# Designing a helical minibinder against a bacterial STAS/SEC14 domain

The target is a bacterial protein containing a STAS/SEC14 domain. Its site centers on a strand carrying Phe108 to Phe110, flanked by a helix bearing Arg94 and Val97 and another bearing Ala115 and Trp119. The acidic Glu84 and Glu112 sit in nearby loops.

Target sequence: MGITYTFEQGFLWYRMSGHQNVEETRAGFEAAFQDPAFRPGLPVLIDARDTPGRRSASDLASLAAFFGAHRHVLGRRFALLISEKNPSPGKYSRVLVPQSDRYKVRFFVFYEPEAAIEWLTSPEATD

The 67-residue binder meets this surface with two helices joined by a loop.

Starting binder: PKVKADDPFEEVLRWFRAQFEHYVRQFRFFIKEPPKSKRGGEAMVKNLDKQMRHLFEDFIEELKEDQ

Predicted complex (target, then binder):
């Protein structure tokens, strides 16, 4: 019961609590894709503030690849929201953000939920 | 001064600059699309402050590991 998701304000709010392995995380997203409220192209808020923050670099890379493979189903903006109390929180940016160029998506790590929401709900196509 | 040899400090510095550029991209976006409210703007500044602090902390930890 550590994964719930809602479709608020024009983005997928994917909430995690406790520990999930990579397969559990993928399965949660696959369930969200089947939800009647899901629409292709939604930006994603991955809310991991209530997780222990002990994912390996390998796990983070695997999840980035999963999101890259689904960039045509999901939108191209992925906000990862974590707690500053996580061990080595800067590691998440170090591992995830460079994957953005590889998969032609935008990954950013946030610590303030309002900032993540502002980013996800802003227009993409402006000069 | 420019460094051309394999320098562990230069490798970590290059890594730091690359990470910083990703955050600059986010910041440039917000300059073009300012938050709709004062509270939203304050949250963006607070978040940027936290992002920079943790980027710098990670950079320092990487320097220590390169000894």
């Amino acid at each position: 019961m550590g994964i719930t998701y809602t479709f608020e304000q024009g983005f997928l709010w994917y909430r995690m609590s406790g520990h999930q392995n990579v397969e559990e995380t993928r399965a949660g997203f696959e369930a969200a894709f089947q939800d009647p409220a899901f629409r292709p192209g939604l930006p994603v808020l991955i809310d991991a503030r209530d997780t222990p923050g002990r994912r390996s670099a390998s796990d983070l890379a695997s999840l980035a690849a999963f999101f890259g493979a689904h960039r045509h189903v999901l939108g191209r903006r992925f906000a990862l929201l974590i707690s500053e109390k996580n061990p080595s929180p800067g590691k998440y940016s170090r591992v995830l953000v460079p994957q953005s160029d590889r998969y032609k998506v935008r990954f950013f790590v946030f610590y303030e939920p309002e900032a993540a929401i502002e980013w996800l709900t802003s227009p993409e196509a402006t000069d | 001064p420019k460094v051309k040899a394999d320098d562990p400090f230069e490798e970590v510095l290059r890594w730091f600059r690359a990470q910083f550029e990703h955050y600059v991209r986010q910041f440039r976006f917000f300059i073009k699309e300012p938050p709709k409210s004062k509270r939203g703007g304050e949250a963006m500044v607070k978040n940027l402050d936290k992002q920079m602090r943790h980027l710098f902390e990670d950079f320092i930890e990487e320097l220590k590991e390169d000894q």

All structures and binding effects here are computed, and none has been tested experimentally. Each variant is built on, and compared with, the best design so far. Replaced residues always belong to the binder, and the partners they touch to the target.

## The central strand and its neighbors

We begin with Trp15Gln + Gly41Ala + Lys50Arg. Trp15 in helix 1 rests on Arg94. In helix 2, Gly41 has no steady partner, while Lys50 lies against Tyr111 and forms salt bridges with Glu84 and Glu112. Predicted binding goes down. Arg50 keeps the lysine's contacts, but Gln15 only grazes Arg94, so losing the broad indole ring is the likelier cause.

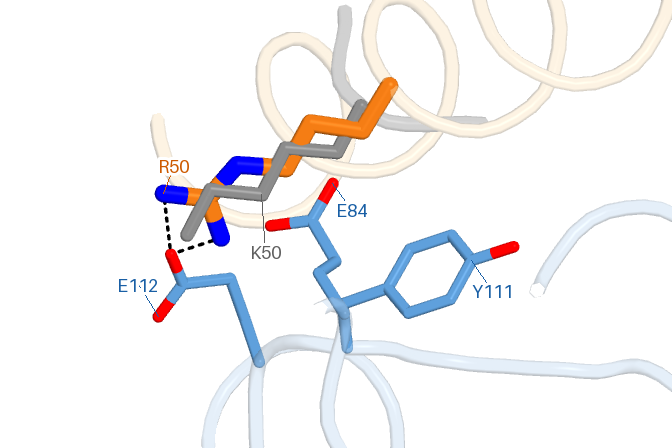
Lys50Arg beside target Glu84, Tyr111 and Glu112, with the old side chain gray, the new one orange and target residues blue. Each close-up shows one of several predicted models, with close polar atoms joined by dashes; some don't hold up in repeat predictions, and the text doesn't count them.

Asn47Ser + Gln51Ala shortens two amides on helix 2. Asn47 hydrogen-bonds to the backbone of Tyr111 and Glu112, and Gln51 to that of Val109. In this binder, the pair sharply reduces predicted binding. No reliable complex emerges, perhaps because the shorter side chains cannot reach that backbone.

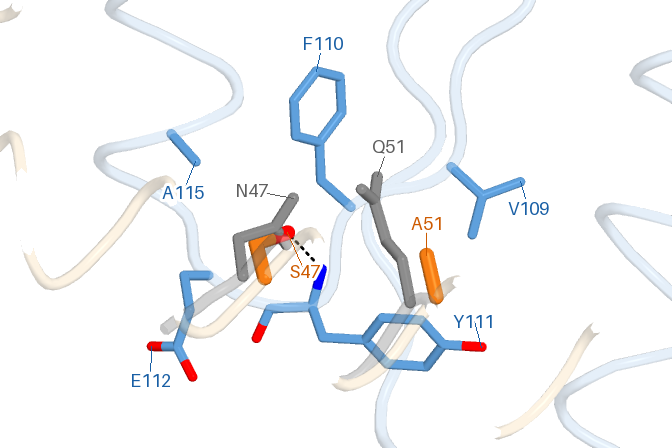
Asn47Ser + Gln51Ala near target Val109 to Glu112 and Ala115.

Next comes Phe29Pro + Glu33Gln + Gln51Met. On helix 1, Phe29 leans on Ser122 and Glu33 brushes Pro123, while Gln51 has its bond to Val109. Following these replacements, modeled binding is essentially unaltered. Pro29 finds Arg106, Gln33 stays peripheral, and Met51 gives up the hydrogen bond. That bond seems dispensable here, although new contacts from binder His22, Lys36 and Ala43 may compensate.

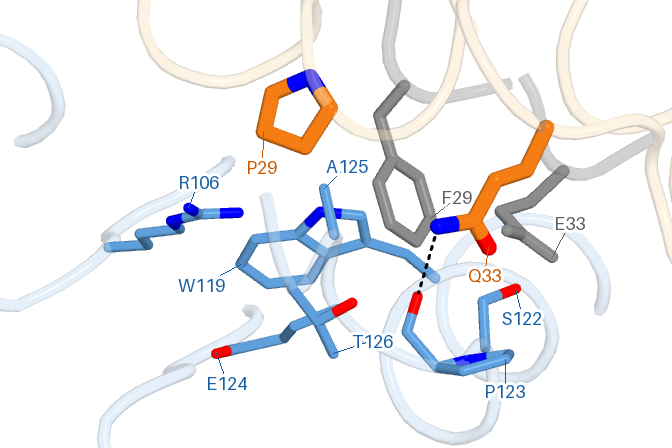
Phe29Pro + Glu33Gln with target Arg106, Trp119 and Ser122 to Thr126.

Phe29Trp + Lys36Asn + Asn47Leu changes the ring on Ser122, a loop lysine skimming Glu118, and the backbone-binding asparagine. Swapping these in is expected to leave a far weaker binder. The model finds no convincing placement. Leucine resembles asparagine in size, but its side chain cannot hydrogen-bond, which may be the trouble.

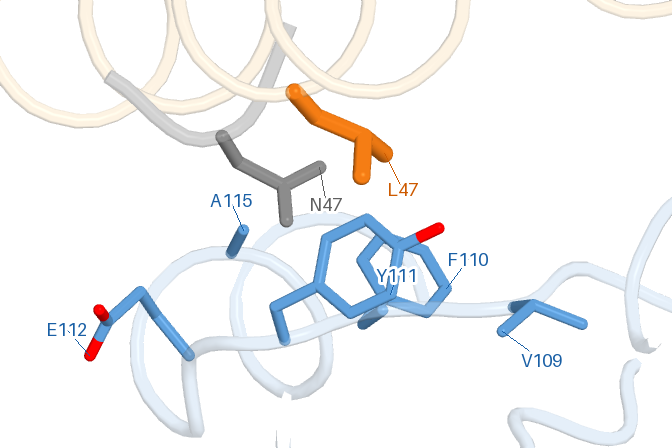
Asn47Leu near target Val109 to Glu112 and Ala115.

Tyr23Asn + Gln26Leu alters helix 1, where Tyr23 hydrogen-bonds to Ser93 and Gln26 lies on Phe108 and Phe110. If we introduce both, we see roughly steady predicted binding. Asn23 loses the bond, while Leu26 touches both phenylalanines and Trp119. Better hydrophobic packing may offset the polar loss.

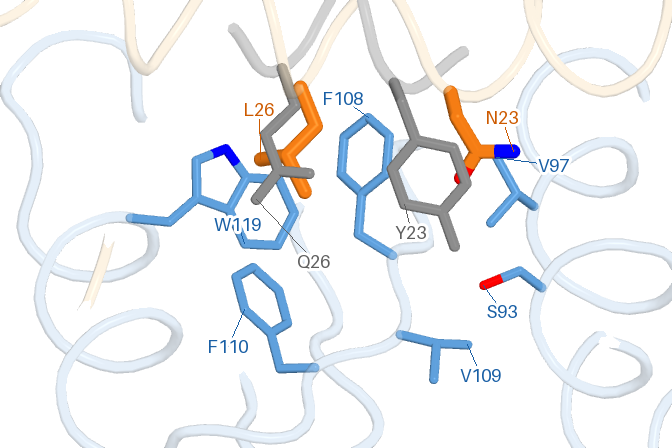
Tyr23Asn + Gln26Leu among target Ser93, Val97, Phe108, Phe110 and Trp119.

His22Tyr + Asn47Trp enlarges the helix 1 histidine on Val97 and Phe108, along with the asparagine nestled against Phe110, Glu112 and Ala115. The computed effect is strongly unfavorable. Again there is no trustworthy pose. Serine, leucine and tryptophan at 47 have all accompanied this result, suggesting that asparagine's size and bonding pattern matter, though it is never replaced alone.

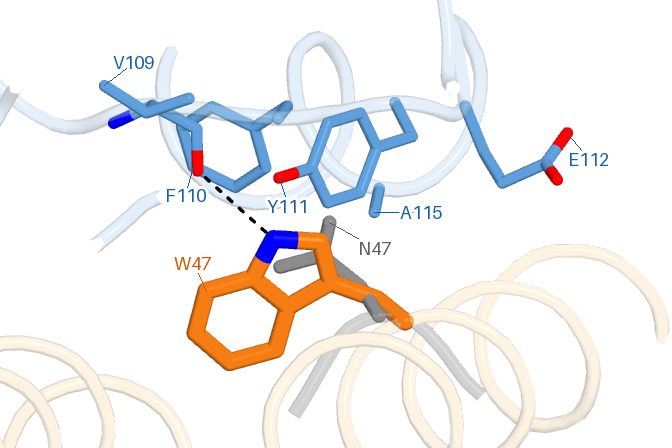
Asn47Trp near target Val109 to Glu112 and Ala115.

## The acidic loops and aromatic patch

Lys50Leu + Gln51Met replaces the lysine bridging Glu84 and Glu112 and the glutamine bonded to Val109. Binding goes down in the prediction. Both new residues touch Tyr111, but the polar links are gone. Since Met51 was tolerated earlier, suspicion falls on the missing positive charge.

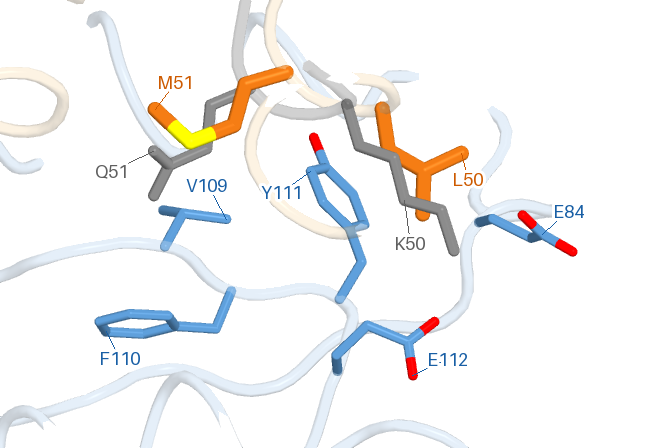
Lys50Leu + Gln51Met with target Glu84 and Val109 to Glu112.

Gln26Leu + Pro34Gly + Lys50Arg involves the glutamine on Phe108 and Phe110, a loop proline with no steady partner, and the same bridging lysine. In this binder, the combination boosts predicted binding and becomes the best design so far. The binder shifts: Leu26 and Phe29 pack on Phe108, Arg25 reaches Pro98, and Arg50 retains both salt bridges. Gly34 makes no steady contact but may loosen the loop. Leu26 and Arg50 each appeared earlier without a gain, so no single replacement can take the credit.

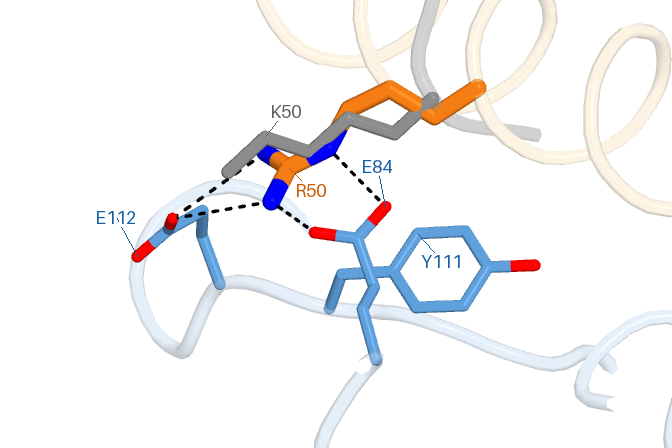
Lys50Arg with target Glu84, Tyr111 and Glu112.

Now take Glu33Asp + Ala43Gly + His54Asp. In the new pose Glu33 pairs with Arg106 and hydrogen-bonds to Trp119. On helix 2, Ala43 touches Ala115 and His54 bonds to Glu84. Following these changes, predicted binding is greatly reduced. No dependable complex forms. Asp54 would face a like charge and glycine tends to destabilize helices, so either could contribute.

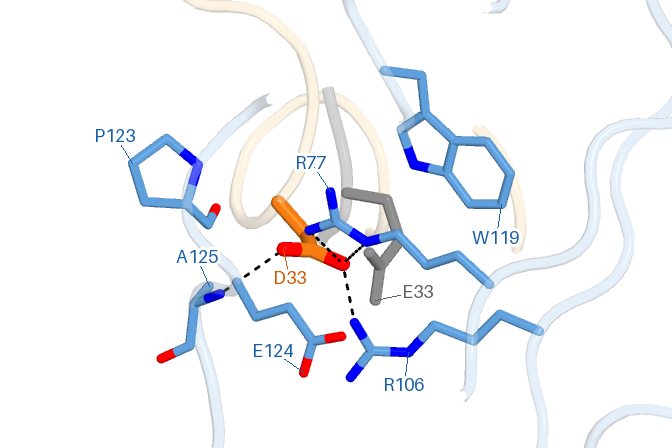
Glu33Asp near target Arg77, Arg106, Trp119 and Pro123 to Ala125.

His22Tyr + Glu33Val replaces the histidine, now on Arg94, and the glutamate paired with Arg106. Swapping them in should, by the model, leave a much weaker binder. The pose moves, with Tyr22 on Val97 and Phe108 and Val33 merely brushing Ser122 and Pro123. Both variants containing Tyr22 fare badly, so its bulk may be unwelcome, though neither isolates it.

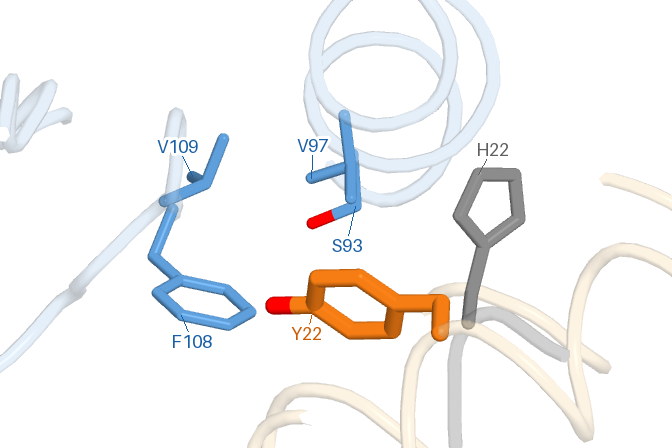
His22Tyr with target Ser93, Val97, Phe108 and Val109, the old binder laid onto the new pose.

## The flanking helices

Leu26Asn + Glu33Arg + Asp58Asn changes the leucine on Phe108, the partner of Arg106, and a helix 2 aspartate that pairs with Arg94 and bonds to the Gly90 and Lys91 backbone. If we introduce them, we expect looser binding. The pose shifts, Asn26 bonds to Trp119 and Arg33 moves to Pro123. Neutral Asn58 keeps the Gly90 bond but cannot form the salt bridge, plausibly part of the cost.

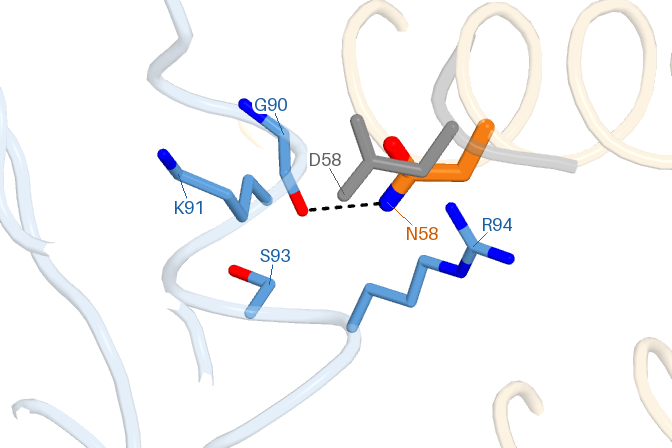
Asp58Asn with target Gly90, Lys91, Ser93 and Arg94, the old binder laid onto the new pose.

Consider Arg25Phe + Arg50Lys + Gln51Tyr. Arg25 on helix 1 covers Val97 and Pro98 and pairs with Asp101, Arg50 bridges the glutamates, and Gln51 now bonds to Ser93. The predicted effect is very unfavorable. Phe25 moves to Phe108 and Lys50 keeps both bridges. Tyr51 packs on Ser93 and Val109, while binder Asn47 loses a backbone bond to Val109, hinting that the ring crowds the center.

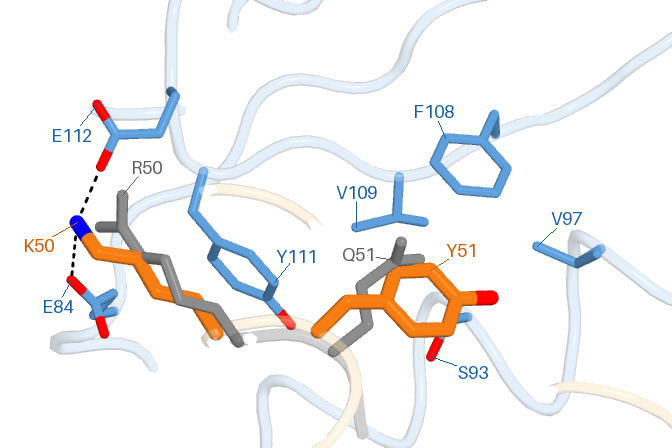
Arg50Lys + Gln51Tyr with target Glu84, Ser93, Val97, Phe108, Val109, Tyr111 and Glu112.

Arg25Gln + Ser37Val + Arg50Glu replaces the partner of Asp101, a loop serine grazing Glu118, and the arginine between the glutamates. Modeled binding goes down. In a shifted pose, Val37 packs on Glu118, but Gln25 has no steady contact and Glu50 sits close to Glu84 and Glu112, where repulsion is likely.

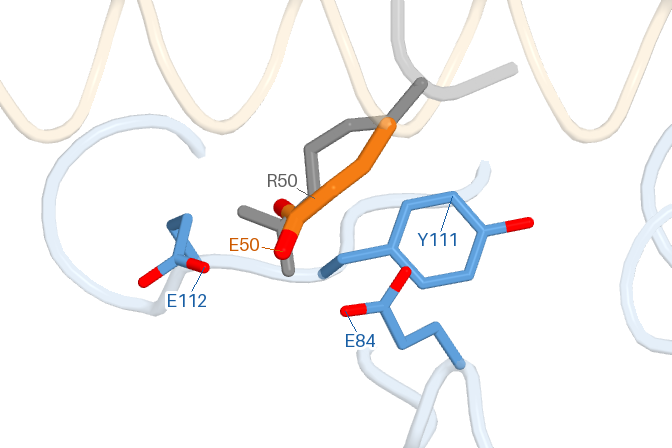
Arg50Glu beside target Glu84, Tyr111 and Glu112.

Pro35Leu + Gln51Asn + Asp58Glu alters a loop proline on Glu118, the glutamine bonded to Ser93, and the aspartate paired with Arg94. In this binder, the set reduces predicted binding. The pose shifts and Leu35 loses touch with the target, yet Asn51 bonds to Val109 and Tyr111, and Glu58 keeps its salt bridge. The contacts do not clearly explain the drop.

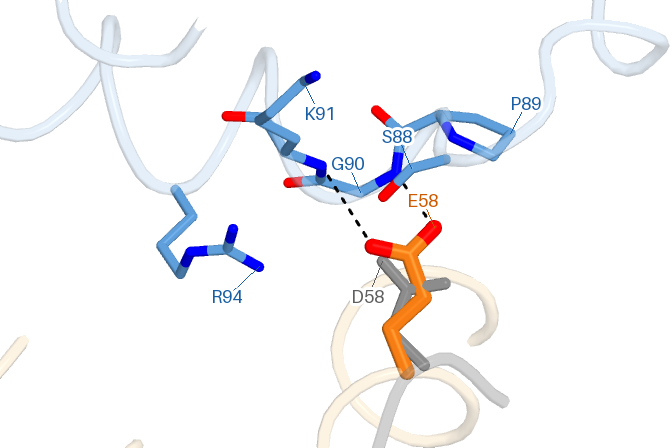
Asp58Glu with target Ser88 to Lys91 and Arg94.

## Around Glu118 and Trp119

Ser37Arg + Met44Leu changes the serine near Glu118 and a helix 2 methionine lying on Phe110 and Trp119. Following this pair, computed binding is sharply reduced. Arg37 gains a salt bridge to Glu118 and Leu44 settles on Ala115 and Glu118, while the binder shifts and Phe29 leaves Phe108. An exposed salt bridge may be worth little, but the size of the loss is unexplained.

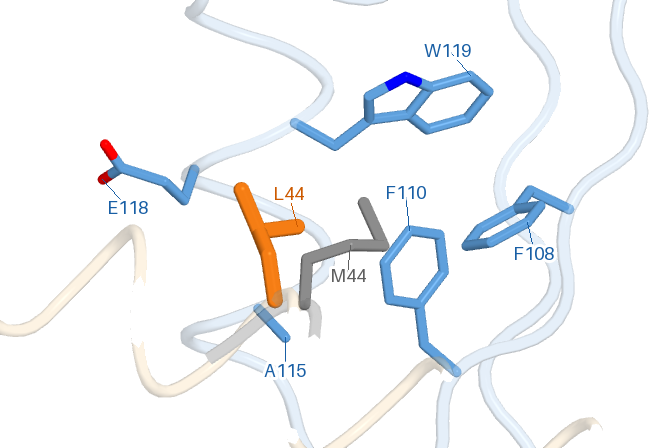
Met44Leu among target Phe108, Phe110, Ala115, Glu118 and Trp119.

Arg25Tyr + Glu33Val + Met44Phe replaces the partners of Asp101 and Arg106, plus that methionine. Swapping these in is predicted to give a stronger binder, which becomes the best design so far. The pose shifts, and Tyr25 packs on Arg106, Phe108 and Trp119, also hydrogen-bonding to the last. Phe44 touches Ala115, Glu118 and Trp119, and Trp15 returns to Arg94. Val33 remains peripheral, as it was alongside Tyr22, so the aromatic packing is the likelier source of the gain.

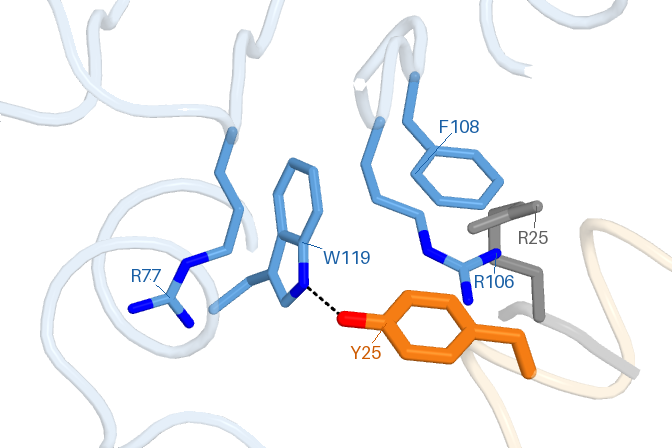
Arg25Tyr with target Arg77, Arg106, Phe108 and Trp119, the old binder laid onto the new pose.

Phe44Val + Glu62Gln shrinks the ring on Ala115, Glu118 and Trp119 and neutralizes a helix 2 glutamate paired with Arg94. If we introduce both, we see tighter predicted binding, and they are kept. Val44 stays on Ala115 and Glu118, while binder Phe30 gains contact with Glu118 and Trp119, perhaps using the freed space. Gln62 still rests on Arg94, whose salt bridge to Asp58 may suffice.

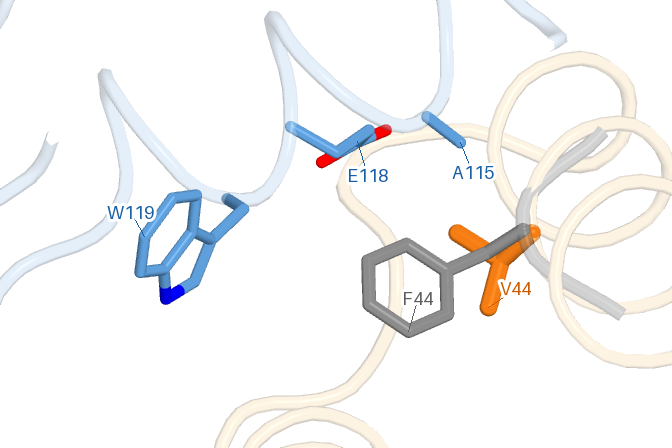
Phe44Val with target Ala115, Glu118 and Trp119.

## What the target wants

This last variant is the best overall, predicted to bind far better than the start, with a confidently modeled interface. It carries Arg25Tyr + Gln26Leu + Glu33Val + Pro34Gly + Met44Val + Lys50Arg + Glu62Gln.

Final binder: PKVKADDPFEEVLRWFRAQFEHYVYLFRFFIKVGPKSKRGGEAVVKNLDRQMRHLFEDFIEQLKEDQ

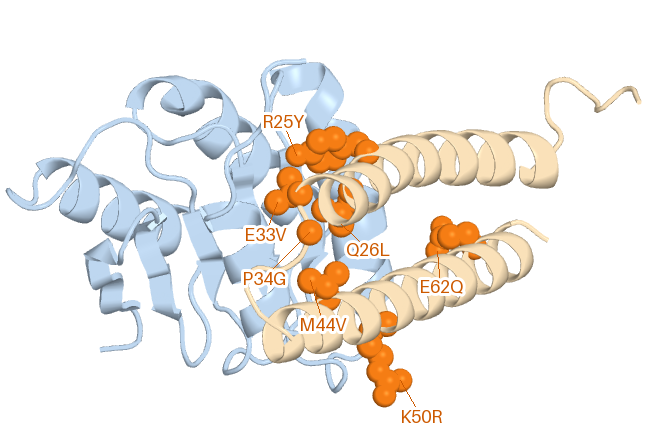
The final complex, with the target pale blue, the binder pale orange and side chains that differ from the start as orange spheres.

The predictions favor aromatic and aliphatic side chains over the target's Phe108, Phe110 and Trp119, supplied by binder Tyr25, Leu26, Phe29 and Phe30, with a compact valine at 44. Along helix 2 they favor Asn47 bonding to the target backbone, an amide at 51, and a positive charge at 50 and His54 facing Glu84. Around target Arg94, they favor Trp15 for packing and Asp58 for charge, while 62 can be neutral.

Since replacements always come in groups, these assignments are inferences. The models argue against replacing Asn47, putting acids at 50 or 54, removing the charge at 50, or placing tyrosine at 22 or 51. They also caution against chasing salt bridges at the rim, since both of the last gains come with salt bridges given up.